# Reading the interface of a minibinder for a Symploca cupin

The target is a cupin domain-containing protein from unclassified Symploca.

Target sequence: MNPDSRIVESDTLNWETWLPEQQTDRGNVFWKTIISSDRTVSQDLTLGLAVIPPGEALHPHQHDQSEVYYILEGTGVMFLGKNEHAVKTGTAIYMPGNALHSLKNTGSKPLQFLYVFATDSFADITYRFNSQAQSNS

Starting binder: MSLKEEVMVLLEKLLELIEKEDSDEDDPEKEQLIRRVQSKIRNLEETDDENEIREIRQRANNVVERFLEYLKEKNQ

The predicted pose of the binder on its target:
Amino acid sequence: MNPDSRIVESDTLNWETWLPEQQTDRGNVFWKTIISSDRTVSQDLTLGLAVIPPGEALHPHQHDQSEVYYILEGTGVMFLGKNEHAVKTGTAIYMPGNALHSLKNTGSKPLQFLYVFATDSFADITYRFNSQAQSNS
Amino acid sequence: MSLKEEVMVLLEKLLELIEKEDSDEDDPEKEQLIRRVQSKIRNLEETDDENEIREIRQRANNVVERFLEYLKEKNQ
Repeated sequence: MNPDSRIVESDTLNWETWLPEQQTDRGNVFWKTIISSDRTVSQDLTLGLAVIPPGEALHPHQHDQSEVYYILEGTGVMFLGKNEHAVKTGTAIYMPGNALHSLKNTGSKPLQFLYVFATDSFADITYRFNSQAQSNS
Repeated sequence: MSLKEEVMVLLEKLLELIEKEDSDEDDPEKEQLIRRVQSKIRNLEETDDENEIREIRQRANNVVERFLEYLKEKNQ
């Protein structure tokens, strides 16, 4: 296995956020891309670090790929379909493919979490946010 | 989107979130964060040099970290 780009120090990575036109639909979230095959020598898994500021949310969405969150800091409410669950440091959440989910920061501190997709690259992910969902078309 | 546009999006969102934080007291840390972001926005507006833009981005990343720490400490 090629060792290049396999060990990553996240404190050297750039913070990213949604484009302005996306923020209403998607929420106010910052993240760092840590492992993704378009940036690192890797396959089968991605890893990112996300932060939701107090009073903000990652709005309801779904994607084909299964995903895991692991809460590093803060508190909030995770929505999985119709169910809601309080989350805190150490909470892990598994989302099977196409599960509708969202995460709200209901605390006063940043809600920080790792997220992992079972795919080669974050570029593989098509996020479908709930603003697109109601085709009574 | 160009690198300059990406960094501006980050800085403008960061400024919005910092200003939104309620502070009923004199809060020099909040004021310092605001000034740091406003300075980066001005510097970014004044350059099209890609190396300078990357340096501004690095400093913007540092301000995000300071803002997150401010939020942790402010709310005990």

Nothing here is measured: structures and outcomes alike are computed predictions.

## The contact helices

Trial 1. Were the binder to carry K13R+E65R+L68R, how would it fare relative to the starting design, our baseline?

Prediction: Likely far worse. In the baseline, binder Lys13 on helix 1 hydrogen-bonds to target Gln23 and Asn28 and lies against Phe30. On helix 3, binder Glu65 hydrogen-bonds to target Trp15 and forms a salt bridge with Lys32, while binder Leu68 nestles among target Trp15, Val51 and Pro110.

The variant cannot be placed reliably on the target. Arginine at 65 may repel target Lys32, and at 68 it would bring a charge into a nonpolar patch. The baseline stays, as it does unless a variant outranks it.

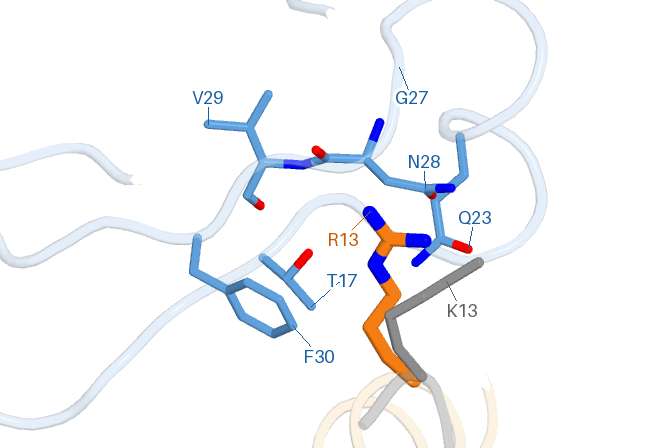
K13R laid onto the baseline pose near target Gln23, Asn28 and Phe30, with the old side chain gray, the new one orange and target residues blue. Only one of the repeated predictions is pictured each time, with dashes for its possible hydrogen bonds; the text goes by what most predictions agree on, which may be fewer bonds.

Trial 2. Does L71Q+Q76L reduce how well the binder holds onto the target?

Prediction: Yes, the modelled hold is reduced. Binder Gln71 rests on target Pro54 and Pro110 as leucine does, but a polar amide probably suits those nonpolar rings less well. Binder position 76 also gives up a glancing contact with target Lys109, so either mutation could contribute.

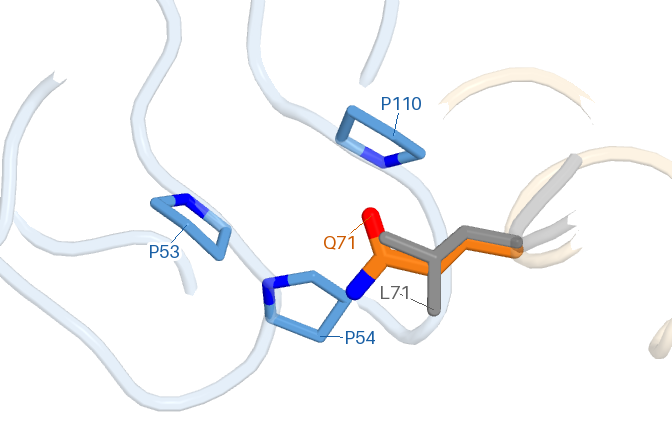
L71Q beside target Pro53, Pro54 and Pro110.

Trial 3. Does E65L+K72A tend to improve or spoil binding?

Prediction: It is expected to spoil it badly. In the baseline, binder Lys72 lies along target Pro110 and forms a salt bridge with Glu73. No dependable pose emerges for the variant, plausibly because uncharged side chains can replace neither this bridge nor the one from binder Glu65 to target Lys32.

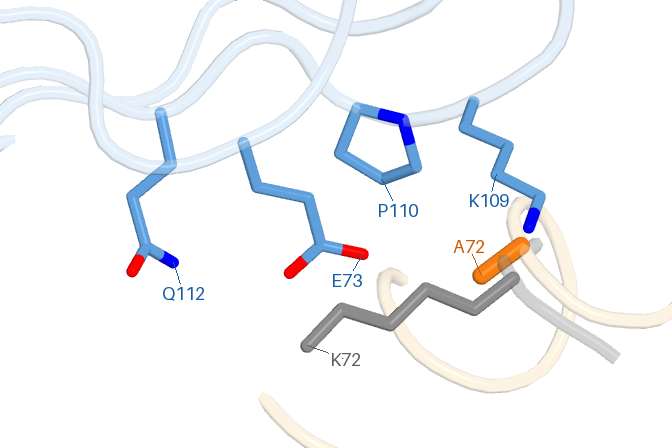
K72A near target Glu73 and Pro110.

Trial 4. Consider L10K+K13F. Does it raise, lower or preserve binding?

Prediction: It lowers computed binding sharply. Binder Leu10 sits against target Phe30, whereas lysine there only grazes target Asn14 and Trp15. Binder Phe13 touches target Thr17, Gln23, Asn28 and Phe30, but its ring cannot make lysine's hydrogen bonds. Binder Leu17 also loses contact with target Glu56. This part of the target seems to care where the polar and nonpolar groups fall.

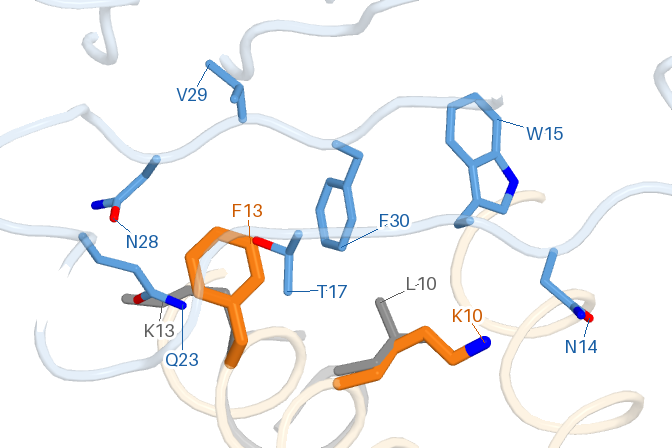
L10K+K13F among target Trp15, Gln23, Asn28 and Phe30.

## Helix 3, from target Trp15 to Pro110

Trial 5. Does V64I+L71I+K72L weaken or strengthen the binder's grip?

Prediction: It greatly weakens the predicted grip. In the baseline, binder Val64 touches target Trp15, and binder Leu71 and Lys72 meet target Pro110. The variant's placement is uncertain. Both isoleucines preserve nonpolar character, so removing the charge that pairs with target Glu73 is a reasonable suspect, though it is not tested alone.

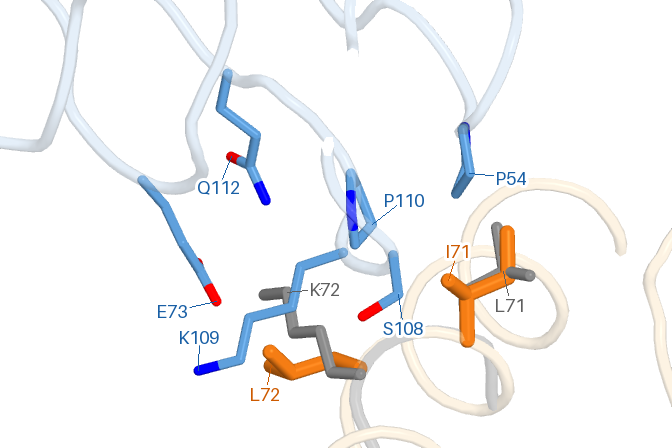
L71I+K72L near target Pro54, Glu73 and Pro110.

Trial 6. Were the binder to carry Q58E+N61H+K72R, how would it fare against the baseline?

Prediction: Likely worse. Binder Asn61 hydrogen-bonds to target Asn14 and the backbone of Trp15. Histidine still touches target Trp15 but bonds to the backbone of Leu13 instead. Binder Glu58 newly brushes target Asn14, and binder Arg72 keeps the bridge to target Glu73. The rearranged hydrogen bonds are a plausible cause.

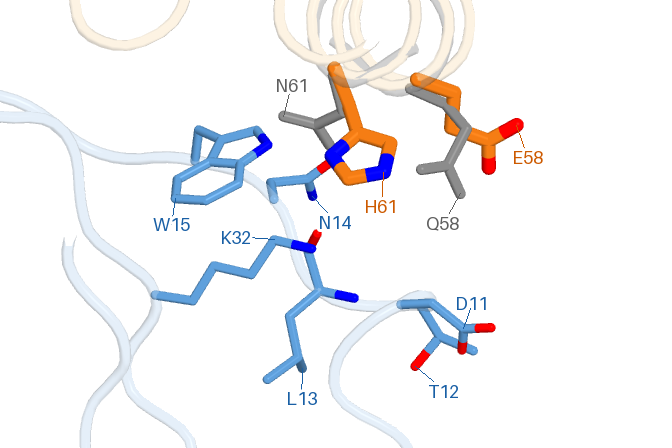
Q58E+N61H beside target Leu13, Asn14 and Trp15.

Trial 7. Does E65D+L71I loosen the binder's hold?

Prediction: No, the modelled hold is about the same. The shorter binder Asp65 keeps the hydrogen bond to target Trp15, although it loses the packing against that residue and the bridge to target Lys32. That bridge therefore looks dispensable here. Binder Ile71 retains target Pro54 and Pro110 and adds Lys109, suggesting that L71I is not the main trouble in trial 5. Neither mutation is kept.

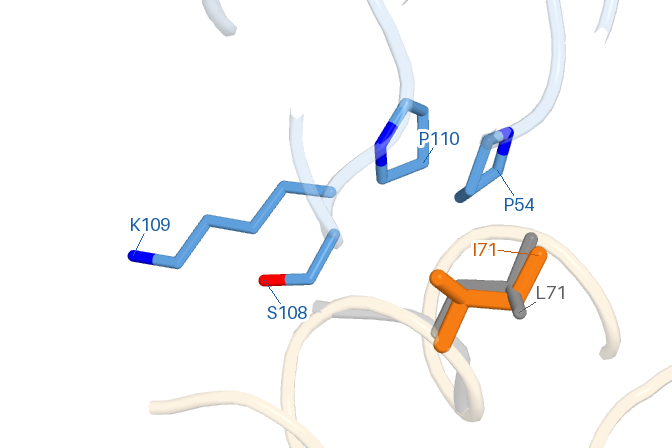
L71I with target Pro54, Lys109 and Pro110.

Trial 8. Is E65Y+L68V likely to improve or spoil binding?

Prediction: It is expected to spoil it severely. With no trustworthy pose, we can only reason from the baseline. Tyrosine replaces the binder's carboxylate beside target Trp15 with a bulky ring, and valine may be too short to fill leucine's place among target Trp15, Val51 and Pro110.

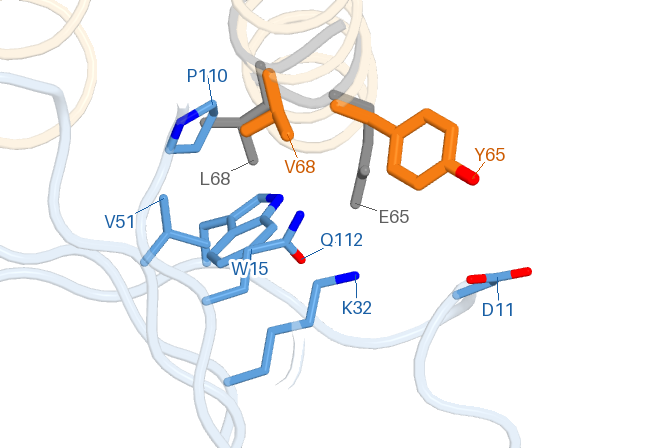
E65Y+L68V near target Trp15, Lys32, Val51 and Pro110.

Trial 9. Consider N61L+L68M+L71W. Does binding rise, fall or hold steady?

Prediction: Computed binding falls steeply. The new contacts cannot be read with confidence. Leucine lacks the amide with which binder Asn61 can hydrogen-bond, while a longer methionine and a much larger tryptophan may fit poorly around target Pro110. Being hydrophobic is apparently not enough.

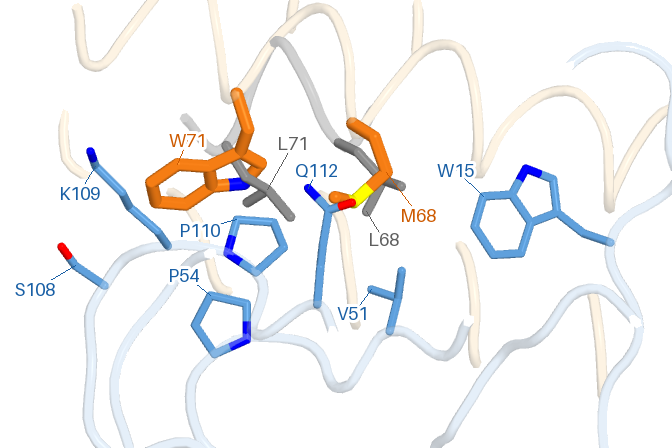
L68M+L71W near target Trp15, Val51, Pro54 and Pro110.

## The edges of the interface

Trial 10. Does L17H+R57K+L68R weaken or strengthen the grip?

Prediction: The predicted grip is much weaker. In the baseline, binder Leu17 leans on target Phe30 and Glu56, and binder Arg57 on target Asn14. The variant finds no convincing pose. As in trial 1, arginine at 68 may be unwelcome in a nonpolar patch, although the more polar histidine at 17 could also cost something.

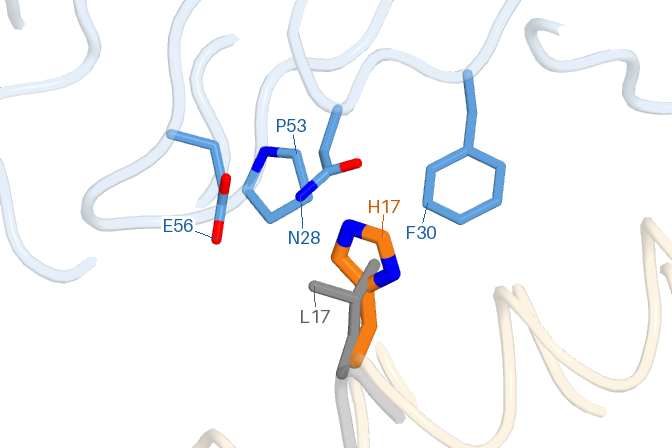
L17H laid onto the baseline pose near target Asn28, Phe30 and Glu56.

Trial 11. How would a binder carrying R57L+K72R+N75F compare with the baseline?

Prediction: Likely on par. Binder Leu57 still touches target Asn14. Binder Arg72 preserves the bridge to target Glu73 and adds a hydrogen bond to Gln112. Binder Phe75 stays against target Ser108 but loses asparagine's hydrogen bond to its backbone. These positions may be tolerant, or gains and losses may cancel. The baseline is unchanged.

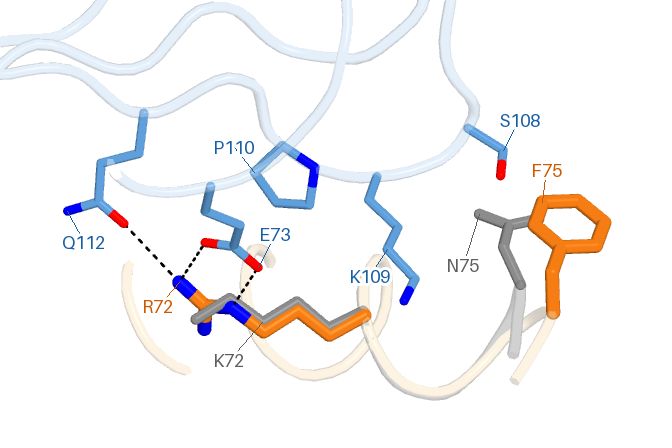
K72R+N75F with target Glu73, Ser108 and Gln112.

Trial 12. Does R57I+E65L+N75S reduce the hold on the target?

Prediction: Yes, the modelled hold is greatly reduced. No reliable pose shows what becomes of the contacts with target Asn14, Trp15 and Ser108. Because binder positions 57 and 75 accept other residues in trial 11, suspicion falls on E65L, which is shared with trial 3 and removes the hydrogen-bond partner of target Trp15.

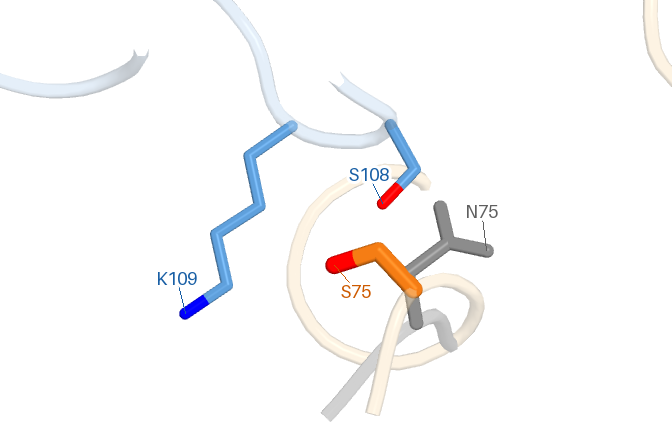
N75S beside target Ser108 and Lys109.

Trial 13. Does E12Q+F67Y+N75A tend to improve or spoil binding?

Prediction: It is expected to improve it. Binder Ala75 gives up the backbone hydrogen bond to target Ser108 but now lies against both Ser108 and Lys109. Binder Tyr67 just reaches target Phe30 and Pro53, where phenylalanine makes no lasting contact, and binder position 12 stays out of steady contact. These small shifts do not clearly explain the gain. All three mutations enter the new baseline.

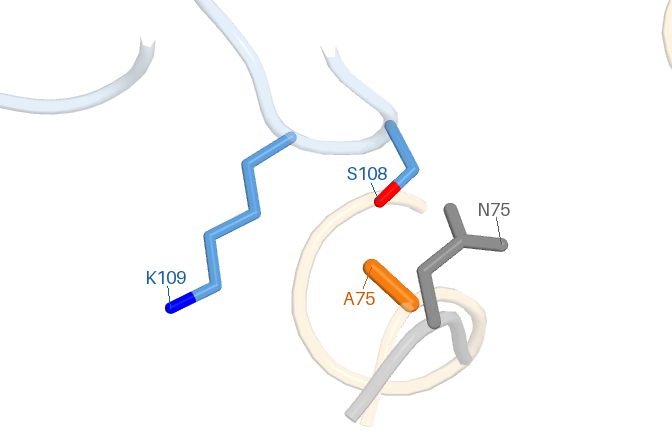
N75A beside target Ser108 and Lys109.

## Around target Phe30 and Trp15

Trial 14. Consider L10A+K13N. Does it raise, lower or preserve binding?

Prediction: It lowers computed binding by a wide margin. In the current baseline, binder Leu10 touches both target Trp15 and Phe30. The variant's pose is unresolved, but alanine is probably too small to span those rings, and asparagine may be too short to reproduce the bonds from binder Lys13 to target Gln23 and Asn28.

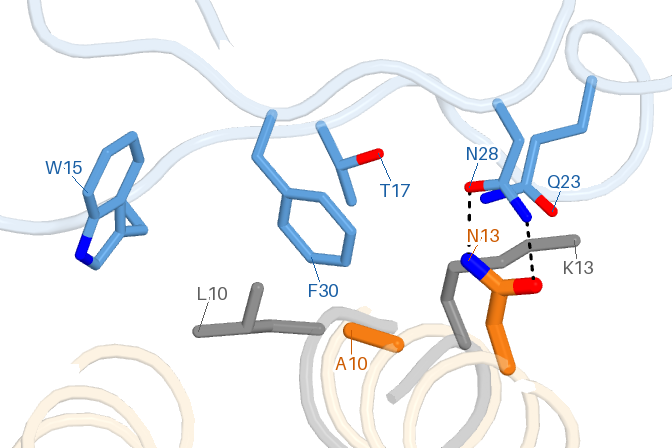
L10A+K13N near target Trp15, Gln23, Asn28 and Phe30.

Trial 15. Does L10K+L68Q strengthen or weaken the grip?

Prediction: It weakens the predicted grip drastically. Both binder leucines border target Trp15 in the baseline, and the variant cannot be positioned with confidence. Burying charged or polar groups there would likely cost them their bonds to water with little in return.

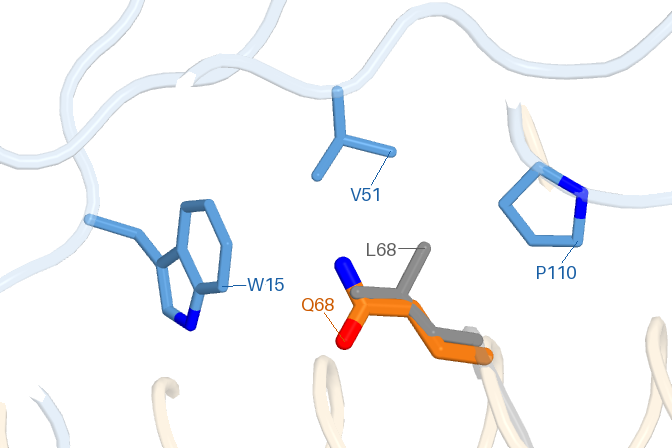
L68Q laid onto the baseline pose among target Trp15, Val51 and Pro110.

Trial 16. Were the binder to carry E21Q+V64M, how would it fare relative to the baseline?

Prediction: Likely better. Binder Val64 touches only target Trp15, whereas the longer, flexible methionine also reaches target Phe30. Binder position 21 has no lasting target contact before or after. Fuller packing against the aromatic rings is the natural inference, though E21Q may contribute. Both mutations are kept.

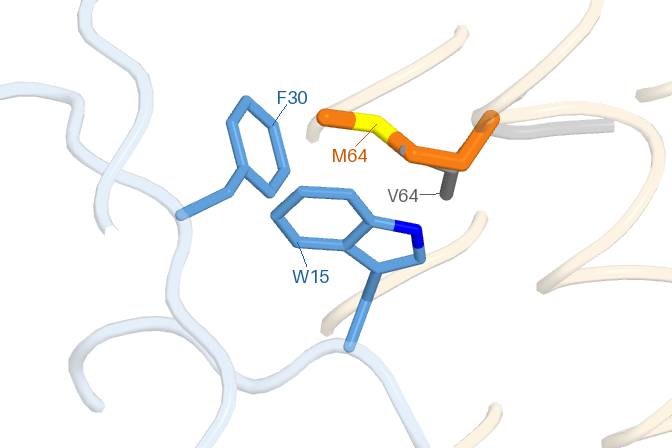
V64M with target Trp15 and Phe30.

## The whole interface

The best design carries E12Q+E21Q+V64M+F67Y+N75A. It has a confidently modelled interface and is predicted to be far better than the start.

Final binder: MSLKEEVMVLLQKLLELIEKQDSDEDDPEKEQLIRRVQSKIRNLEETDDENEIREIRQRANNVMERYLEYLKEKAQ

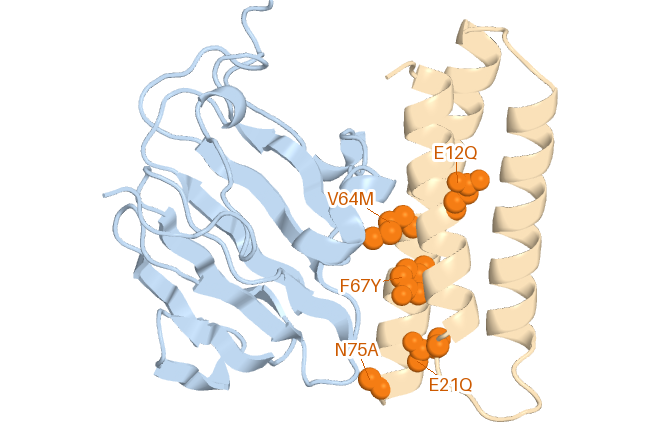
The final complex, with the target pale blue, the binder pale orange and side chains that differ from the start as orange spheres.

Since every trial combines mutations, preferences at single positions are inferences. The predictions favor well-fitted nonpolar side chains over target Trp15, Phe30, Val51, Pro54 and Pro110: leucine at binder positions 10, 17 and 68, methionine at 64, and leucine or isoleucine at 71.

Around that core they favor specific polar partners: binder Lys13 for target Gln23 and Asn28, binder Asn61 for target Asn14 and the Trp15 backbone, an acidic residue at binder position 65 for target Trp15, and lysine or arginine at binder position 72 for target Glu73. Binder positions 57 and 75 look more forgiving, with alanine at 75 in the best design.

The predictions argue against charged or polar residues at binder positions 10 and 68, shrinking those leucines, and trading away the hydrogen-bonding or charged groups at 13, 61, 65 and 72 for hydrophobic ones.